Side-chain replacements in a minibinder against the anti-sigma F factor antagonist

The target was the anti-sigma F factor antagonist from Clostridia, or possibly one domain of it. Its site was a mostly helical surface that combined leucines, an isoleucine and small residues with several lysines.

Target sequence: MKIQVEKLKDTLFLRLKGEFDMLTADEFRSAVDDHFDGKRVKNLILDISKVSFIDSSGLGAILARYKKIKQLNGNMVIVGAKPQVKRVLELSGVVKIIEVYDDEKSALMGLL

The binder was a 64-residue minibinder that met this site with two helices.

Starting sequence: PPLTPRERRETERRIERLQAKHIRLFRKEVDAAIRGDKEGEAYFEARATEALGQHMAAIVRLLQ

Structure prediction before any mutation:
Amino acid sequence: MKIQVEKLKDTLFLRLKGEFDMLTADEFRSAVDDHFDGKRVKNLILDISKVSFIDSSGLGAILARYKKIKQLNGNMVIVGAKPQVKRVLELSGVVKIIEVYDDEKSALMGLL
Amino acid sequence: PPLTPRERRETERRIERLQAKHIRLFRKEVDAAIRGDKEGEAYFEARATEALGQHMAAIVRLLQ
């Protein structure tokens, strides 16, 4: 899995590409921990538009970082799930916990 | 492994129950974490992790 990191003002963008599973969950965790402090950075936009597959380990990693971000009084949203991945987010109920947007622009507007 | 129409309906119902269970447990985990209740957080984390695993297994079966 590849992770592109961008910071803009108080928002951290993590753009993932590839498969999100047990082998790559630690990379995601480290990227969030290295860049999200809940002080200068208050928002995480997790862009999964290039993620082809997600399993329970990947979902667990997302939820674990959501918990940490909430502990830091921050916000986390998901962007751009492909149809197959979006179906998993819907069936798992993640859409009831974390806001999901079609694109990064919509996510930025929702975070206001 | 093939799902009959009956097995598919049963799996869909199980997914709904597991979703509700997992969400409820995870929200309690987050609430405990936010208020600094380490013991409560650990308890709900274990329960939510178990529920997520069972939930995802049912989802994988449905989507095959």

Every structure and binding effect described here was predicted by computation, not measured. A script chose the replacements, and each mutant was made from and compared with the incumbent, meaning the best design up to that point.

Glu41Lys ranked far lower than the starting design. Glu41, in the binder's second helix, had formed a salt bridge with target Lys67, and with lysine there the binder could not be placed reliably. Turning an attraction into a repulsion between positive charges was the likely cause.

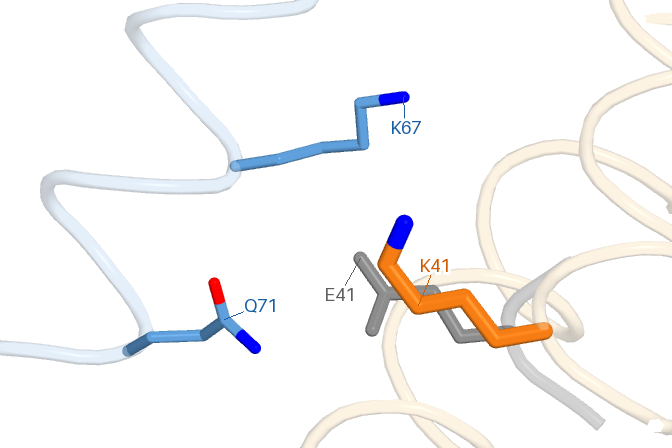
Glu41Lys near target Lys67 and Gln71, with the old side chain in gray, the new one in orange and target residues in blue. These views use one predicted model apiece and draw its polar contacts as dashes; the text counts only contacts that most of the models share.

Val30Ala, in the first helix, also ranked far lower. Valine had rested against target Lys67, whereas alanine made no lasting contact. Binder Arg27 and Ala33 lost their hydrogen bonds to the target, although His22 gained one. Valine's extra methyl groups probably helped seat the helix against the hydrocarbon stem of the lysine.

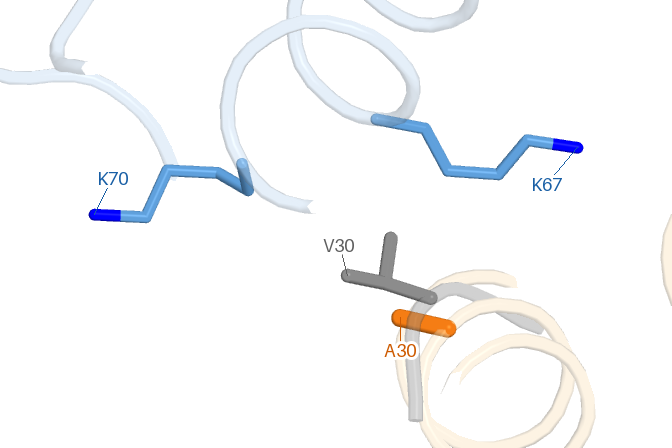
Val30Ala with target Lys67 and Lys70.

Val30Glu fell far below the incumbent too. Valine's contact with target Lys67 gave way to an uncertain binding arrangement. An acid might seem a natural partner for the nearby lysines, but together with the alanine result, this suggested that the position needed nonpolar bulk.

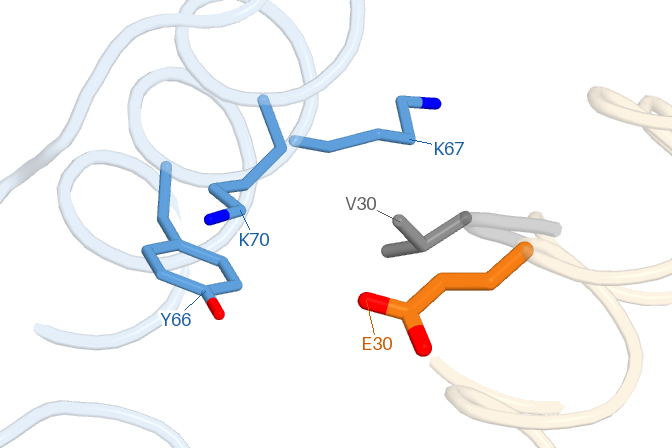
Val30Glu beside target Tyr66, Lys67 and Lys70.

The Ile23Thr mutant ranked lower. From the first helix, isoleucine had lain against target Gly93, Lys96 and Ile97, while threonine only grazed Ile97. Threonine kept the branched shape, but being shorter and more polar, it presumably covered this patch less well.

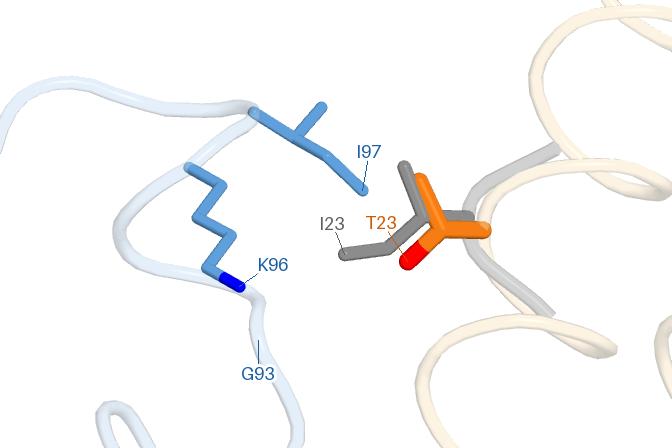
Ile23Thr with target Gly93, Lys96 and Ile97.

With Phe26Leu, the design ranked far lower. The ring, on the first helix, had nestled among target Leu63, Tyr66 and Ile97, and the mutant gave no dependable model of the complex. Hydrophobicity alone was apparently insufficient, perhaps because leucine lacked the reach and flat face of an aromatic ring.

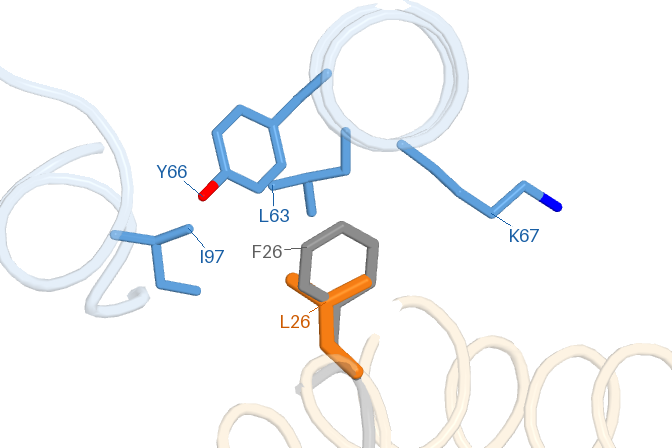
Phe26Leu among target Leu63, Tyr66, Lys67 and Ile97.

Ile23Asn ranked far below the incumbent. Like threonine, asparagine retained only a faint contact with target Ile97 and gave up Gly93 and Lys96. The contacts did not explain why it fared worse, though burying a polar amide may have been more costly.

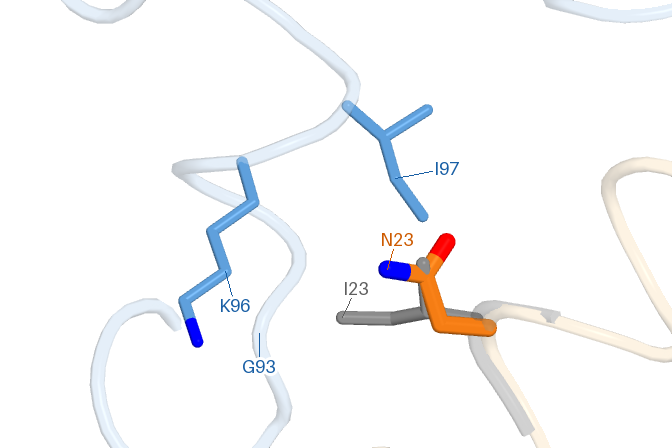
Ile23Asn facing target Gly93, Lys96 and Ile97.

Ile23Ala likewise ranked much lower. Alanine held none of isoleucine's contacts, and binder Gln19, a turn away, lost its hydrogen bonds to the backbone of target Glu90 and Leu91 and its contact with Ser92. Since alanine added no polar group, side-chain size seemed to matter in its own right.

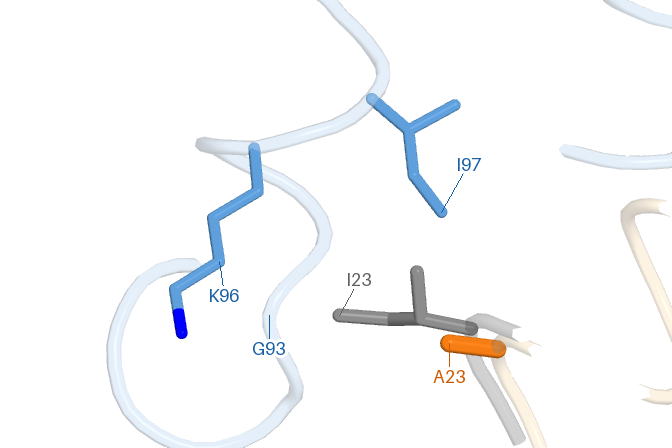
Ile23Ala alongside target Gly93, Lys96 and Ile97.

A far lower ranking followed Ala33His, in the first helix. Both residues touched target Lys67 and Gln71, and histidine still hydrogen-bonded to Gln71, as alanine had through its backbone. However, neighboring binder Ile34 lost contact with target Lys70. The ring may have been too bulky for a spot where the proteins approached closely.

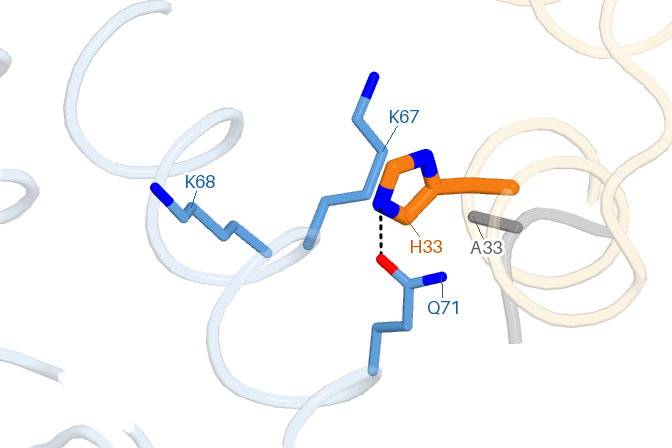
Ala33His with target Lys67, Lys68 and Gln71.

Leu52Phe ranked higher and became the incumbent. Leucine, in the second helix, had only skimmed target Ser56, Gly60 and Leu63, whereas phenylalanine settled against these and Leu59. Having no side chain, Gly60 plausibly left a hollow that the ring could fill. Elsewhere, binder Val30 reached target Lys70 and binder His55 gained a hydrogen bond to the backbone of target Ser92, while binder Met56 left target Asp55.

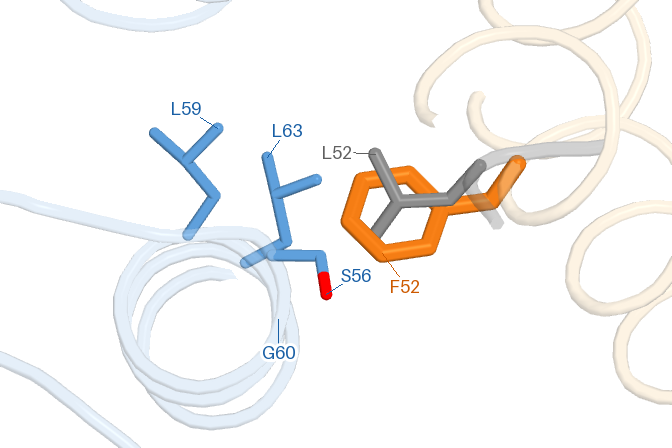
Leu52Phe with target Ser56, Leu59, Gly60 and Leu63.

Made on that new background, Gln19Ala ranked lower. The first-helix glutamine had hydrogen-bonded to target Lys96 and to the backbone of Glu90 and Leu91, and had also touched Gly93. Alanine kept none of this. An amide able to both donate and accept hydrogen bonds appeared well suited to these polar groups.

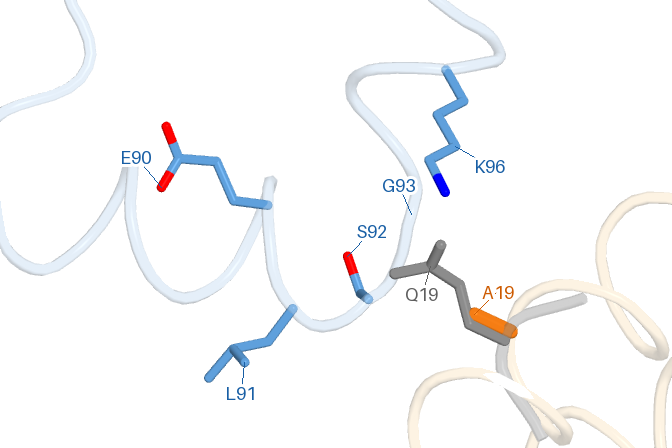
Gln19Ala near target Glu90, Leu91, Ser92, Gly93 and Lys96.

His55Leu ranked higher and was carried forward alongside Phe52. Histidine, in the second helix, had hydrogen-bonded to the backbone of target Leu91 and Ser92, while leucine simply kept the packing against Ser92. No contact was gained, so the contacts did not account for the improvement. Leucine's stronger helix preference or lower cost of leaving water may have outweighed the lost bonds.

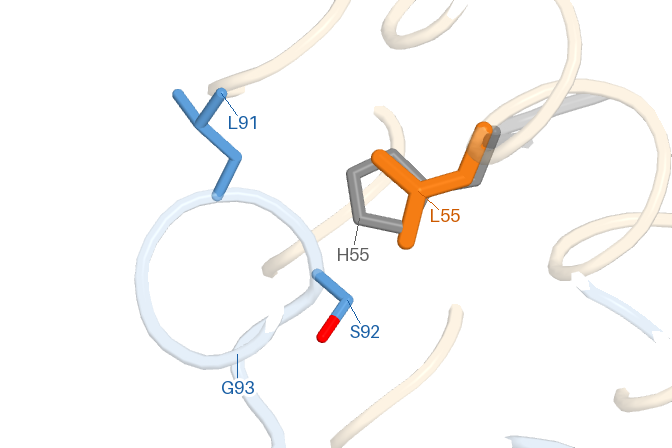
His55Leu beside target Leu91, Ser92 and Gly93.

Leu55Pro ranked far lower than this new incumbent. The contact with target Ser92 vanished and binder Phe52 drew away from target Gly60, although binder Ile15 closed on target Leu91. Proline, which lacks the backbone NH needed for helical hydrogen bonding, probably distorted the second helix.

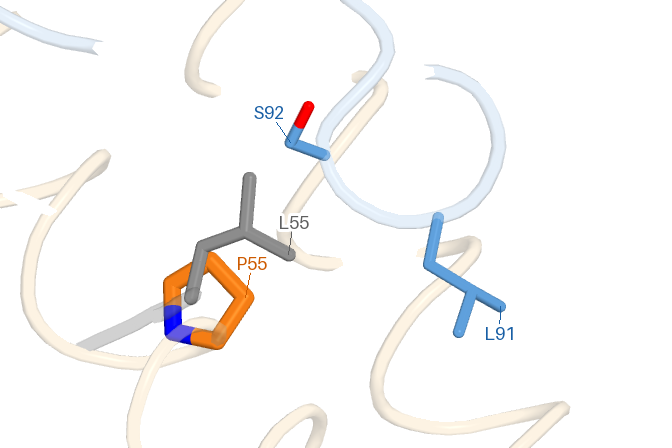
Leu55Pro with target Leu91 and Ser92.

Phe52Trp left the ranking about the same, so phenylalanine stayed. Tryptophan kept target Leu59 and Leu63 but exchanged Ser56 and Gly60 for Ser92, while binder Met56 shifted from target Leu59 to Ser92. The larger ring seemed to redistribute the packing without adding much.

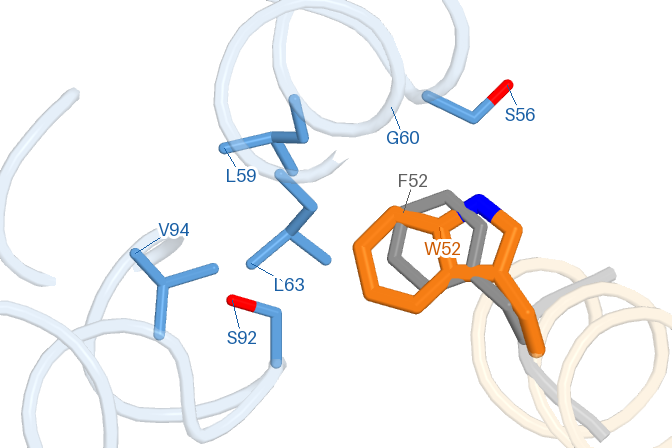
Phe52Trp among target Ser56, Leu59, Gly60, Leu63, Ser92 and Val94.

Ile15Asp, in the first helix, ranked lower. Isoleucine had merely brushed target Leu91, and aspartate found no stable partner. Contacts shifted along the other helix, where binder Phe52 lost target Gly60 and binder Ile59 lost target Ser92. That hinted at an indirect effect, with a charged, poorly helix-forming residue unsettling the binder's own fold.

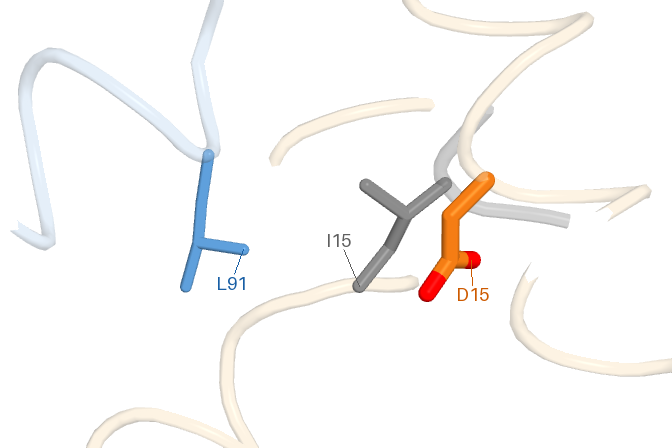
Ile15Asp near target Leu91.

Glu45Phe ranked about level with the incumbent and was not kept. Both the old and the new side chain made only glancing contact with target Lys67 from the second helix. The position was probably too peripheral for even this large chemical change to matter.

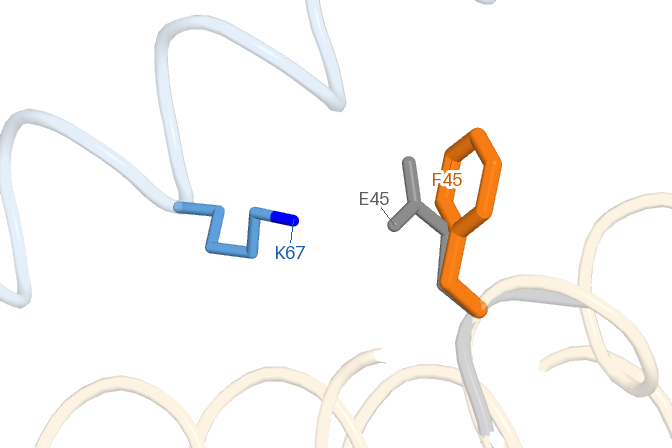
Glu45Phe with target Lys67.

Ile23Val made little difference to the ranking, and isoleucine remained. In the incumbent, isoleucine touched target Lys96 and Ile97, while valine touched Gly93 and Ile97. Threonine, nearly the same shape as valine, had ranked lower on the earlier background, which suggested that a medium-sized side chain sufficed provided it was nonpolar.

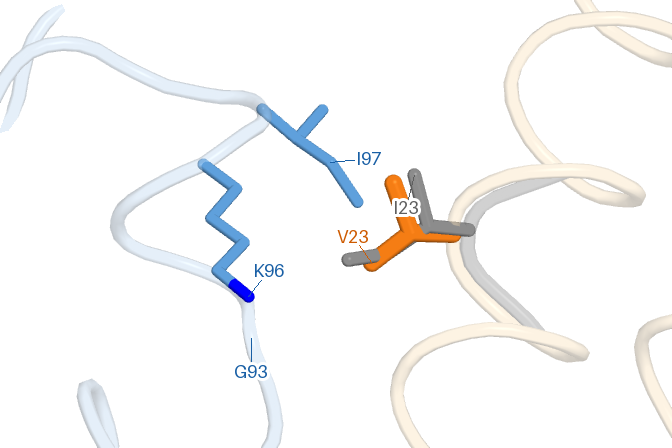
Ile23Val beside target Gly93, Lys96 and Ile97.

The Ile34Leu mutant ranked about the same and was not adopted. Leucine preserved this first-helix position's contact with target Lys70 and added Gln71. Meanwhile, binder Ala33 lost its hydrogen bond to Gln71, and binder Val30 and Phe52 lost target Lys70 and Gly60, respectively. The gain and losses may have roughly canceled.

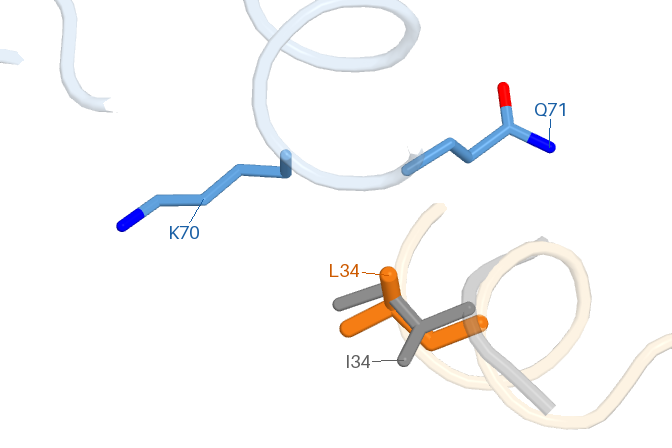
Ile34Leu with target Lys70 and Gln71.

Ile59Asp ranked below the incumbent. Isoleucine, in the second helix, had pressed against target Leu91 and Ser92. Aspartate still touched Leu91 and hydrogen-bonded to the Ser92 backbone, but binder Gln19 and Phe52 each lost some packing. The new bond apparently did not repay the cost of putting a charge against a nonpolar surface.

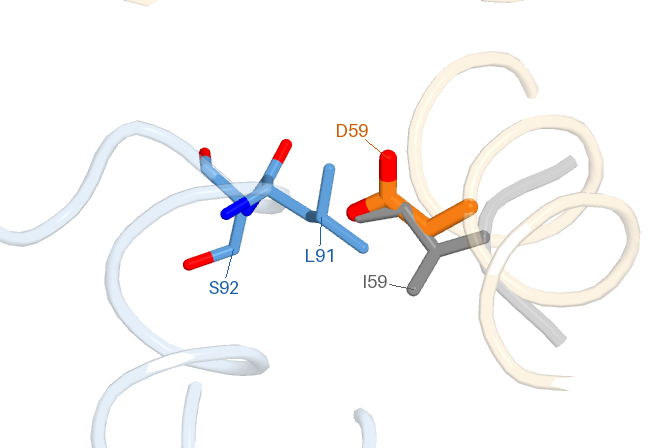
Ile59Asp facing target Leu91 and Ser92.

Phe26Glu ranked far lower. Glutamate abandoned the ring's contacts with target Leu63, Tyr66 and Ile97 and formed a salt bridge with Lys67 instead. Binder Val30 also came away from target Lys67 and Lys70, and binder Arg27 lost its hydrogen bond to target Lys96. As with leucine, losing the aromatic packing seemed decisive, and the ion pair did not make up for it.

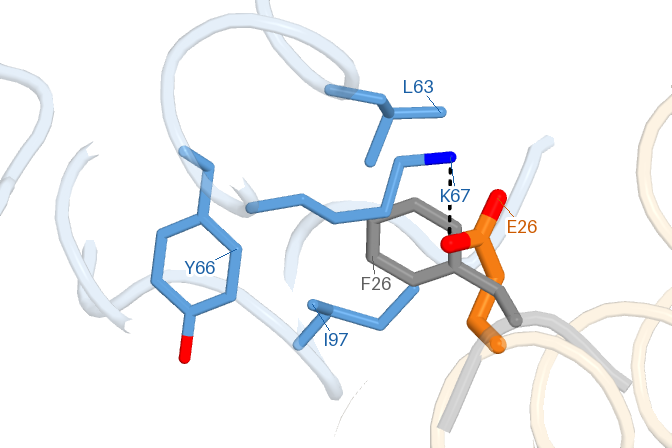
Phe26Glu with target Leu63, Tyr66, Lys67 and Ile97.

The best design overall carried Leu52Phe and His55Leu. It ranked far higher than the start, and its interface was predicted with confidence.

Final sequence: PPLTPRERRETERRIERLQAKHIRLFRKEVDAAIRGDKEGEAYFEARATEAFGQLMAAIVRLLQ

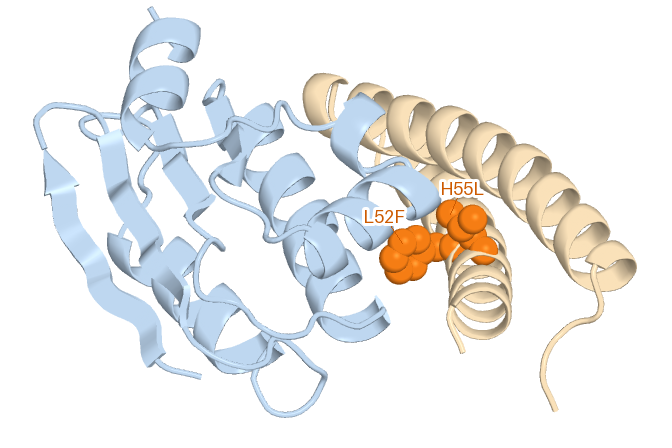
The whole final complex, with the target in pale blue, the binder in pale orange and the side chains from Leu52Phe and His55Leu as orange spheres.

For this target, the predictions favored a binder with aromatic rings at positions 26 and 52. Phe26 lay against target Leu63, Tyr66 and Ile97, and Phe52 covered the surface around target Gly60, with tryptophan doing about as well at 52. Around these, they favored medium-sized nonpolar side chains on the binder: isoleucine or valine at 23, valine at 30, leucine at 55 and isoleucine at 15 and 59. Small alanine was preferred to histidine at 33, while 34 and 45 tolerated the replacements tried.

The polar residues that the predictions supported keeping were binder Gln19, bonded to the target backbone, and Glu41, paired with target Lys67. Predicted binding suffered from reversing that charge, putting proline in the second helix, trimming positions 23 or 30 to alanine, and placing polar or acidic groups at the nonpolar positions, even when they formed a new hydrogen bond or salt bridge.